User: The target is the probable esterase KAI2 from Pentapetalae: MGIVEEAHNVKILGSGEQTVVLAHGFGTDQSVWKHLVPHLVDDYKIILFDNMGAGTTNPDYFDFERYSSLEGYAYDVIAILEDLKIPGCIYVGHSVSAMIGVTASIARPDLFTKLVTVSASP

The starting nanobody, numbered sequentially along its chain, is: EVQLVESGGGLVQAGGSLGLSCSASGLDLILFHFGWYRQAPGKQREFVARIAFFGVTEYADTVKGRFTISRDNAKNTVYLQMNSLKPEDTAVYYCSSSDFLRNEYWGQGTLVTVSS

A model of the two together, with the target as the first chain:
């Protein structure tokens, strides 16, 4: 049990040797993945989380300075993976979360074996 | 370059309501935080409200419960709904924002005058 897991409402589903992280976009939370998860849960370990500041997160954990750029969000993804002892993942990012994933993978290329983008905005 | 343009300012009687908007134009950049600040004549600029990219809001104590900040990311627009206005809310209201590289942007301001 880590504070980072609690702050991001981390959920772990499924099983498998490969880990898939599903990262929601603007105006949503991890529930956007509800229709995709059943197609993955038999083959992959799935990590769901809420980005800090989403309506499902406790605003007491939010820090406007930390989250003034993509780096704060990217560092949180890295912290989640480290807290869960996950050595590498397939990261699926919707919209802004695709850019967060790119930022995180530049900082820690060892943790991101593949990046998948879903309707990313420029 | 990014330009922030405020609109919606004007003259309103005490107790009334006024909505401000701020639209971003220029390069196709993702703007993270939006904020509203105000400056009354002879006073320093003060924080009013801000909204994070994913929606968390923060308000100055002096406006909490009366003002509401919101944003429409598809339009790169931030709004400030001001209710129960008081003469001490009279100020030039400035919109601010930042991008993911931490560059800060400011509008030129819109005047709100609240008469008694």
């Amino acid at each position: 049990m880590g504070i980072v897991e609690e702050a991001h409402n981390v959920k772990i589903l499924g099983s498998g040797e490969q880990t898939v992280v599903l990262a929601h976009g603007f105006g949503t939370d991890q529930s956007v993945w509800k229709h995709l998860v059943p197609h993955l849960v038999d083959d992959y370990k799935i990590i769901l989380f809420d980005n800090m500041g989403a309506g499902t997160t406790n605003p007491d954990y939010f820090d406007f300075e930390r989250y003034s750029s993509l780096e704060g969000y990217a560092y949180d993804v890295i912290a989640i993976l480290e807290d869960l002892k996950i050595p590498g993942c397939i990261y699926v990012g919707h919209s802004v979360s695709a850019m967060i994933g790119v930022t995180a993978s530049i900082a820690r290329p060892d943790l991101f074996t593949k990046l998948v983008t879903v309707s990313a905005s420029p | 370059e990014v330009q922030l343009v405020e609109s919606g300012g004007g003259l309103v009687q005490a107790g009334g309501s006024l909505g401000l908007s701020c639209s971003a134009s220029g390069l196709d950049l993702i703007l993270f935080h939006f904020g509203w600040y105000r400056q009354a004549p002879g006073k320093q600029r003060e924080f009013v409200a801000r909204i994070a990219f994913f929606g968390v809001t923060e308000y100055a104590d002096t406006v909490k419960g009366r003002f509401t900040i919101s944003r429409d990311n598809a339009k790169n627009t931030v709004y400030l709904q001001m209710n129960s206005l008081k003469p001490e809310d009279t100020a030039v209201y400035y919109c601010s924002s930042s991008d993911f590289l931490r560059n800060e942007y400011w509008g030129q301001g819109t005047l709100v005058t609240v008469s008694s």

Model: The structures and binding effects described here, however plausible, are computed rather than measured.

User: The first variant carries p.His33Tyr and p.Ala52Ile. Binder His33 in CDR1 hydrogen-bonds to the backbone of target Phe64 and Tyr67, while Ala52 in CDR2 rests against target Phe62 and Phe64. Is the predicted effect on affinity positive, negative, or null?

Model: Negative, with no reliable pose. Tyrosine may forfeit the histidine's hydrogen bonds, and isoleucine may crowd the target's rings.

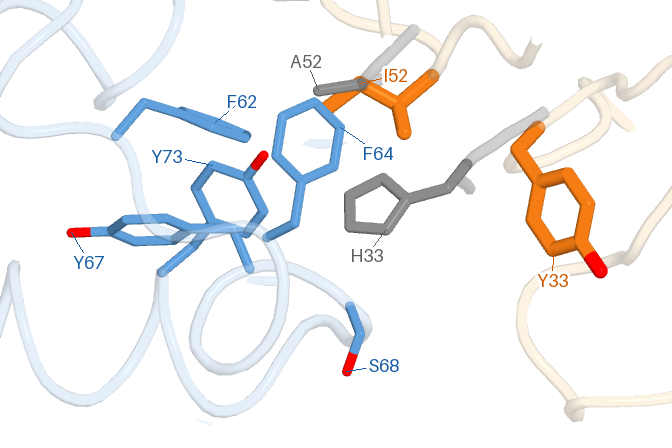
Swaps p.Ala52Ile and p.His33Tyr (old side chains gray, new orange) appear with target Phe62, Phe64 and Tyr67 (blue). In every panel, a dashed line is a polar contact in that particular model; the text follows the consensus of the predictions, so the two can differ.

User: Binder Ile30 touches target Met99, Phe54 sits among target residues including Phe26, Tyr73 and Val96, and Ser98 has no steady partner. Can p.Ile30Val, p.Phe54Leu and p.Ser98Thr together be regarded as beneficial?

Model: No, they are predicted to be detrimental. The new contacts are uncertain, but leucine may fit the phenylalanine's pocket poorly.

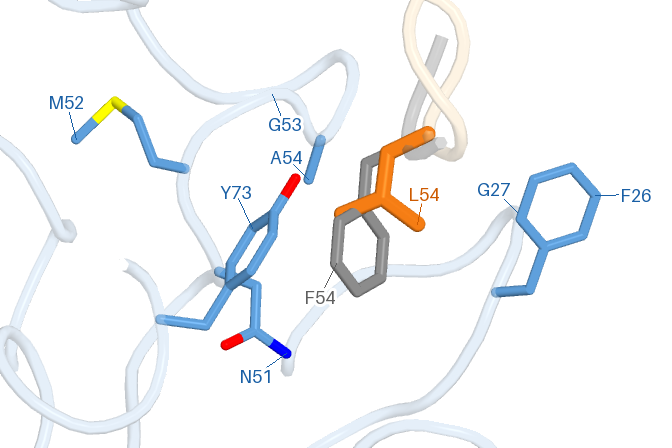
Swap p.Phe54Leu is shown with target Phe26, Asn51 and Tyr73.

User: Binder Phe32 lies against target Ser68 through Leu70 and Tyr73, Val56 meets target Gly53, Phe62 and Phe64, and Arg102 salt-bridges target Glu65. Does combining p.Phe32Gln, p.Val56Arg and p.Arg102Asn weaken or strengthen association?

Model: It does neither appreciably in the prediction. Without a dependable pose, contacts cannot explain why such different chemistry is tolerated.

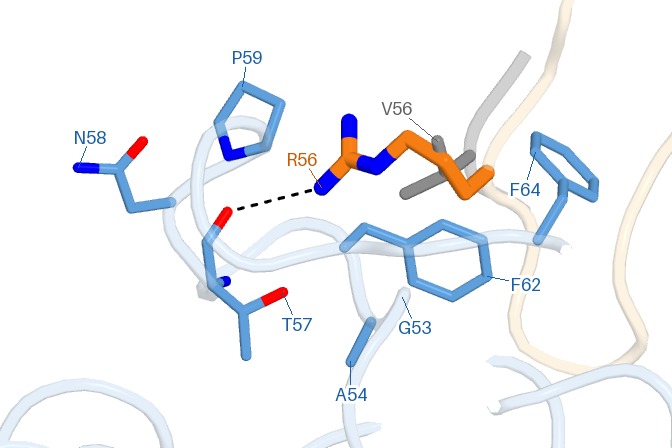
Swap p.Val56Arg is shown with target Gly53, Phe62 and Phe64.

User: Binder Arg50 and Ala52 both touch target Phe64, and Phe100 in CDR3 touches target Leu70. Classify p.Arg50Phe with p.Ala52Ile and p.Phe100Lys as affinity-enhancing, affinity-reducing, or neutral.

Model: Affinity-reducing, as modelled, with the placement unresolved. Extra bulk at binder position 52, or a charge beside the target's leucine, could be responsible.

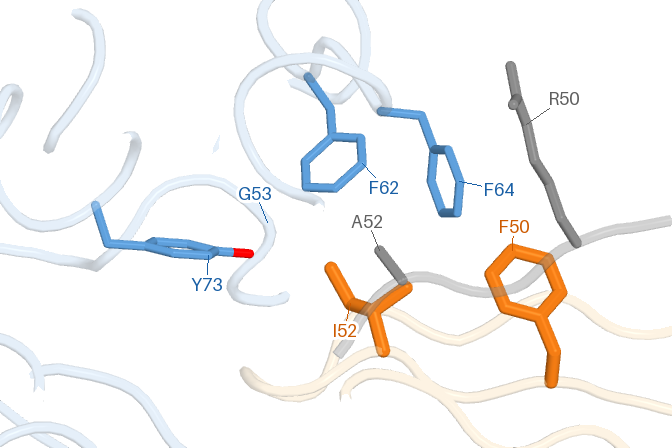
Swaps p.Ala52Ile and p.Arg50Phe appear with target Phe62 and Phe64.

User: Next come p.Arg50Asn, p.Phe54Leu and p.Thr57Ser, all in CDR2. Arg50 leans on target Phe64, Phe54 fills the pocket by target Tyr73, and Thr57 makes no lasting contact. Is the effect on affinity positive, negative, or null?

Model: Negative in the prediction, and no clear pose emerges. Leucine at binder position 54 again accompanies a loss, though the other swaps may contribute.

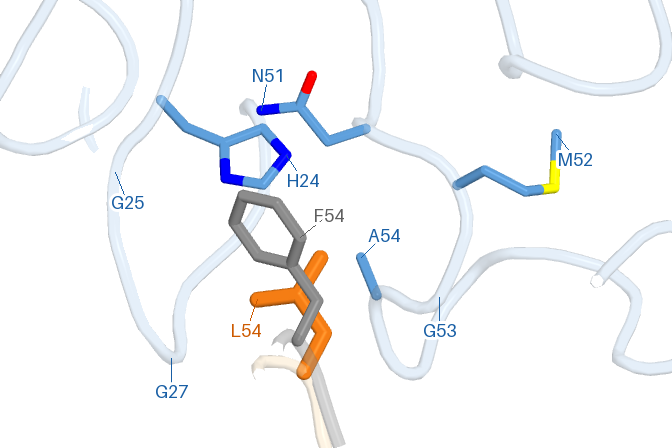
Swap p.Phe54Leu appears with target His24, Asn51 and Gly53.

User: Binder Phe32 covers the target stretch around Ser69, Thr57 lacks a steady partner, and Asp99 grazes target Ser68. Can p.Phe32Ile, p.Thr57Asn and p.Asp99Phe be considered beneficial?

Model: No, they are computed to be detrimental. The geometry is uncertain, but losing one ring and adding another near the target's serines may spoil the fit.

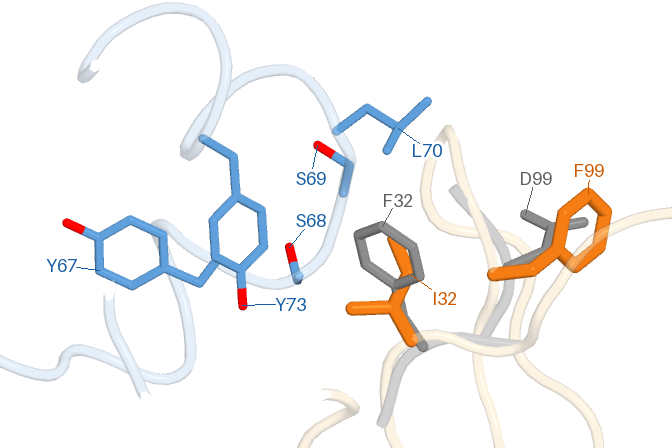
Swaps p.Phe32Ile and p.Asp99Phe are laid onto the parent's pose with target Ser68, Ser69 and Leu70.

User: Consider p.Ile30Ser, p.His33Leu, p.Phe54Ile and p.Val56Gly. The old residues respectively touch target Met99, bond to the target backbone, fill the pocket by target Tyr73, and meet target Gly53, Phe62 and Phe64. Does this variant weaken or strengthen association?

Model: It strengthens predicted association and becomes the parent sequence. Binder Leu33 touches target Phe64 and Ser68 without the hydrogen bonds, and Ile54 nestles against target Asn51, Gly53 and Tyr73. The binder's Gly56 only brushes the surface, Ser30 has no steady contact, and Arg50 gains a salt bridge to target Glu65. Several other contacts disappear, so the gain is hard to explain, though smaller side chains may let CDR2 settle more comfortably.

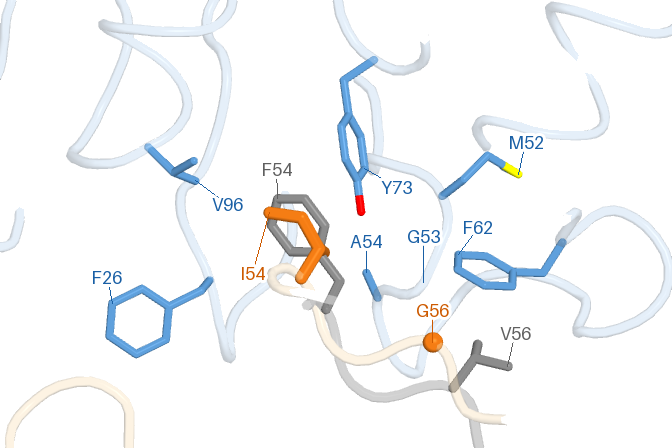
Swaps p.Phe54Ile and p.Val56Gly appear with target Gly53, Phe62 and Tyr73.

User: Binder Leu33 touches target Phe64 and Ser68, Gly55 and Gly56 skim target Gly53, and Arg102 now pairs with target Glu71. How would you classify p.Leu33Asn, p.Gly55Phe, p.Gly56Tyr and p.Arg102Asn together?

Model: Strongly affinity-reducing in the model, with no trustworthy pose. Aromatic rings replacing both glycines may obstruct the loop's close approach.

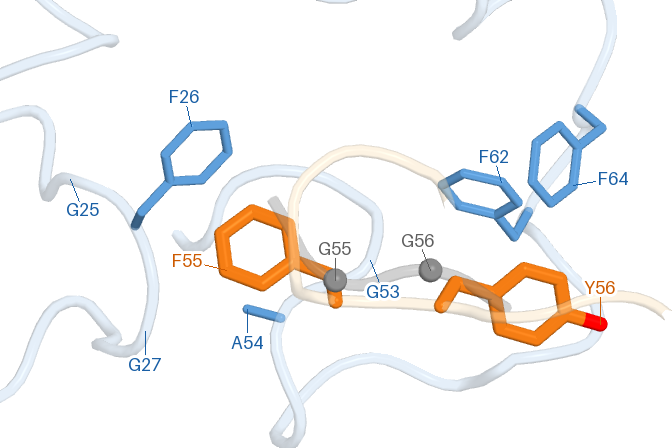
Swaps p.Gly56Tyr and p.Gly55Phe appear with target Gly53, Phe62 and Phe64.

User: Take just p.Gly55Tyr and p.Arg102Asn, replacing the glycine beside target Gly53 and the arginine paired with target Glu71. Is the effect positive, negative, or null?

Model: Sharply negative for predicted affinity, with the pose undetermined. Since p.Arg102Asn also occurs in an earlier neutral variant, suspicion falls mainly on bulk at binder position 55.

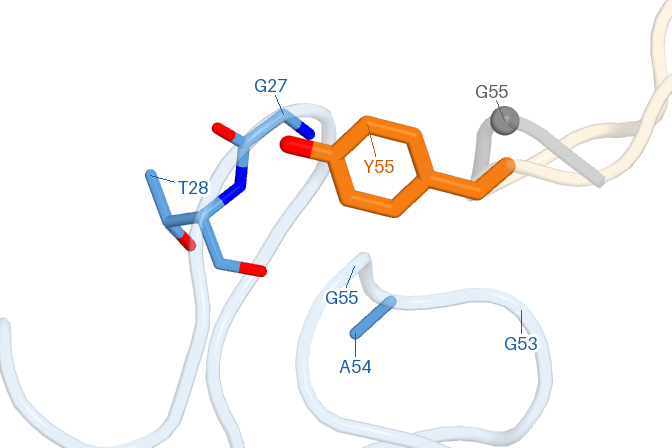
Swap p.Gly55Tyr is shown with target Gly27, Gly53 and Ala54.

User: Binder Ile54 contacts target Asn51, Gly53 and Tyr73, while Glu58 hardly reaches target Phe64. Are p.Ile54Arg and p.Glu58Val beneficial for engagement?

Model: No, they are predicted to be highly detrimental. No pose is convincing, but burying arginine's charge in a largely nonpolar pocket would plausibly be costly.

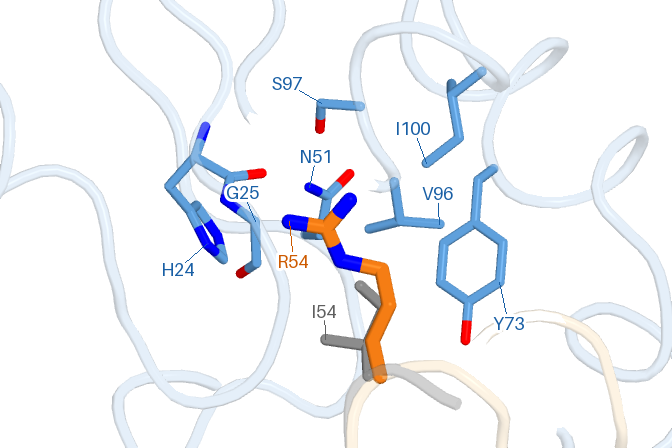
Swap p.Ile54Arg is laid onto the parent's pose with target Tyr73, Val96 and Ile100.

User: Another variant combines p.Phe32Tyr, p.Ile54Gly, p.Gly56Ala and p.Glu58Arg. Binder Phe32 lies along target Ser68 through Leu70, Ile54 occupies the pocket, and Gly56 and Glu58 graze target Phe64. Does association weaken or strengthen?

Model: It weakens greatly in the prediction, leaving the contacts unknown. Glycine at binder position 54 would probably leave the pocket empty, although no swap is isolated.

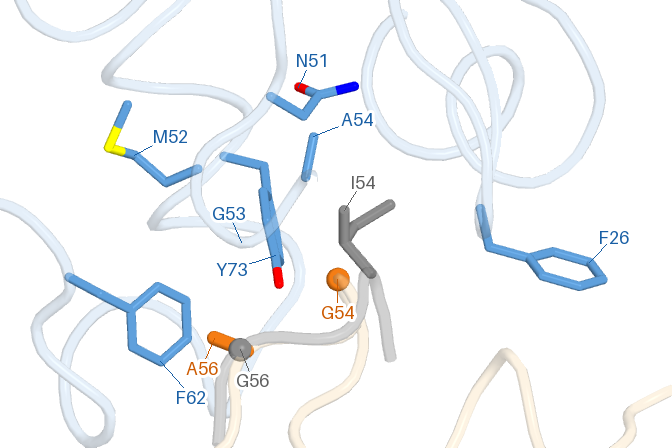
Swaps p.Ile54Gly and p.Gly56Ala are laid onto the parent's pose with target Asn51, Gly53 and Tyr73.

User: Binder Arg50 contacts target Phe64 and Glu65, and Phe100 rests on target Leu70 and Met99. Classify p.Arg50Gly with p.Phe100Ile.

Model: Affinity-enhancing, as computed, so both enter the parent sequence. Binder Ile100 keeps the same hydrophobic partners, while Gly50 loses the salt bridge and scarcely meets target Phe64. Binder Phe53 takes over target Ser68 and Ser69 from binder Phe32, and binder Leu31 reaches target Val96. The smaller residues may permit this reseating.

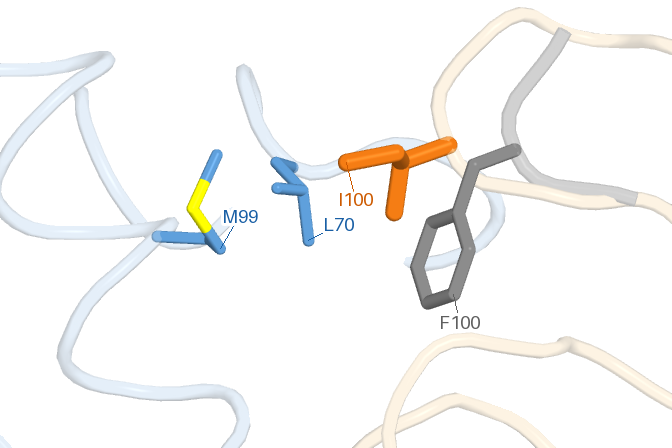
Swap p.Phe100Ile is shown with target Leu70 and Met99.

User: Binder Leu33 and Glu58 touch target Phe64, Gly56 skims it, and Ile54 now also makes a backbone hydrogen bond with target Gly27. Is the effect of p.Leu33His, p.Ile54Leu, p.Gly56Val and p.Glu58Asn positive, negative, or null?

Model: Strongly negative for modelled affinity, with no settled pose. The original histidine and valine may not suit the reseated loops, and leucine may fit the pocket less well than isoleucine, which branches nearer the backbone.

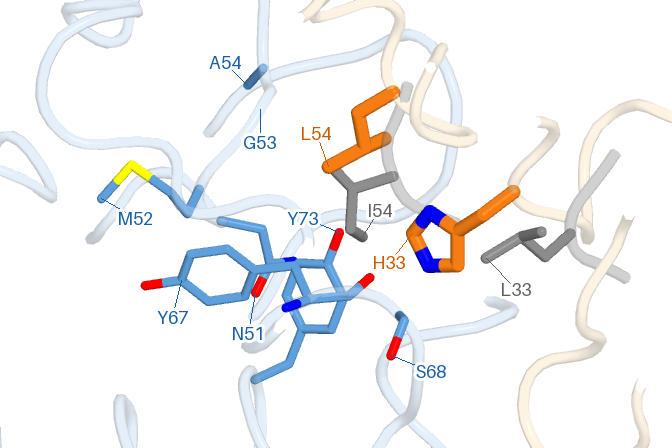
Swaps p.Ile54Leu and p.Leu33His appear with target Asn51, Ser68 and Tyr73.

User: In CDR2, Ile51 touches target Phe26, and Ala52 and Glu58 touch target Phe64. Can p.Ile51Ser, p.Ala52Gly and p.Glu58Asp be regarded as beneficial?

Model: Yes, they are predicted to be beneficial and join the parent sequence. Binder Ser51 and Gly52 make only glancing contacts, but Asp58 lies against target Phe62 and Phe64 and hydrogen-bonds to the latter's backbone, despite the like charge of target Asp63 nearby. Binder Ser30 now reaches target Phe26, and framework Phe47 reaches target Phe64. Shorter side chains plausibly allow a closer approach.

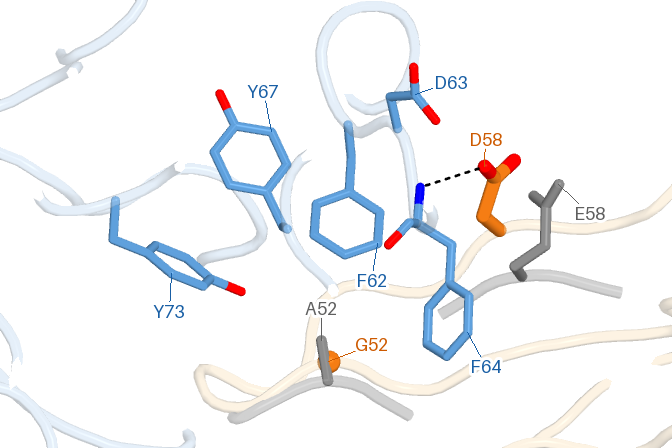
Swaps p.Ala52Gly and p.Glu58Asp appear with target Phe62, Asp63 and Phe64.

User: Binder Leu29 and Leu101 have no steady partners, while Arg102 salt-bridges target Glu71. Do p.Leu29Phe, p.Leu101Tyr and p.Arg102Gly weaken or strengthen association?

Model: Neither, as predicted binding is about level, and the parent sequence stays. None of the new residues holds a contact, and binder Ser30 leaves target Phe26. The salt bridge seems dispensable, perhaps because water competes for those charges.

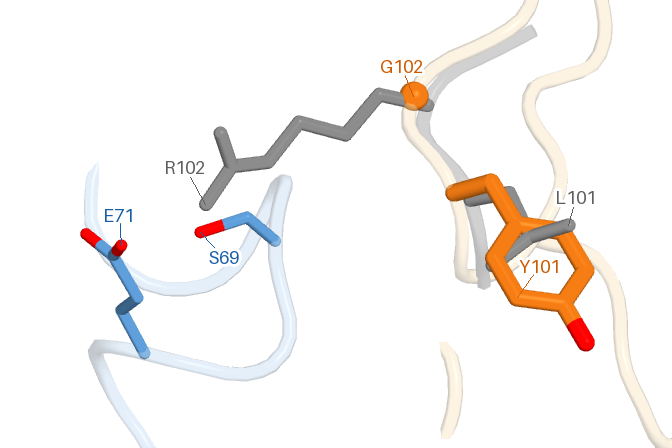
Swaps p.Arg102Gly and p.Leu101Tyr appear with target Ser69 and Glu71.

User: Binder Gly56 and Asp58 hydrogen-bond to the backbones of target Gly53 and Phe64 respectively, and Thr57 grazes target Phe62. Classify p.Gly56Asn with p.Thr57Arg and p.Asp58Ser.

Model: Markedly affinity-reducing in the prediction. The arrangement is unresolved, but both hydrogen bonds may be disturbed.

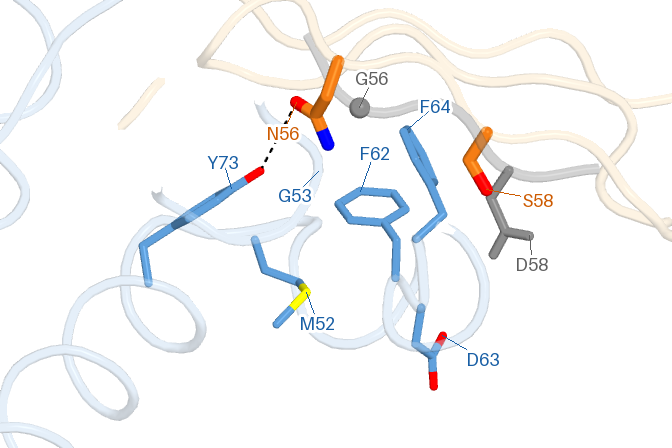
Swaps p.Asp58Ser and p.Gly56Asn appear with target Gly53, Phe62 and Phe64.

User: Which design comes out best overall?

Model: The one carrying p.Ile30Ser, p.His33Leu, p.Arg50Gly, p.Ile51Ser, p.Ala52Gly, p.Phe54Ile, p.Val56Gly, p.Glu58Asp and p.Phe100Ile, which has a confidently modelled interface and far better predicted binding than the start: EVQLVESGGGLVQAGGSLGLSCSASGLDLSLFLFGWYRQAPGKQREFVAGSGFIGGTDYADTVKGRFTISRDNAKNTVYLQMNSLKPEDTAVYYCSSSDILRNEYWGQGTLVTVSS

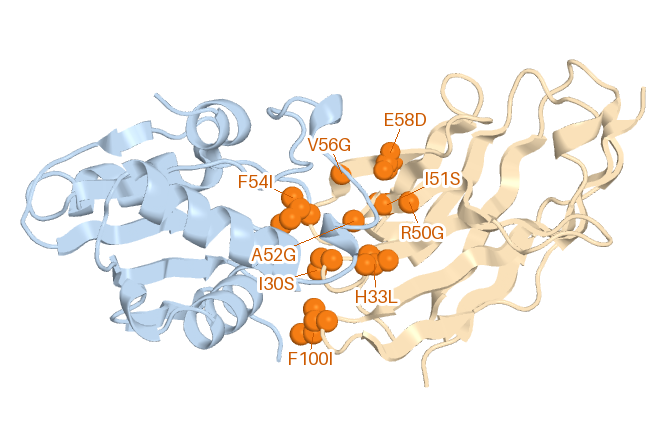
The final complex shows the target in pale blue, the binder in pale orange and the changed side chains as orange spheres.

User: What does this target want from a binder?

Model: The predictions favor a compact CDR2 with a few well-placed hydrophobic side chains, though the swaps come in groups and individual credit is uncertain. Binder Phe53 and Ile54 sit against target Tyr73, while aliphatic Leu31, Leu33 and Ile100 cover target Val96, Phe64, and Leu70 with Met99, respectively. Small residues at binder positions 50 to 52, glycines at 55 and 56, and a short aspartate at 58 appear to bring the loop close enough to hydrogen-bond with the target's backbone. The salt bridge from binder Arg102 seems optional.

They disfavor variants with isoleucine at binder position 52, with leucine, arginine or glycine at 54, or with an aromatic ring at 55. Once glycine occupies 56, every variant that replaces it fares much worse.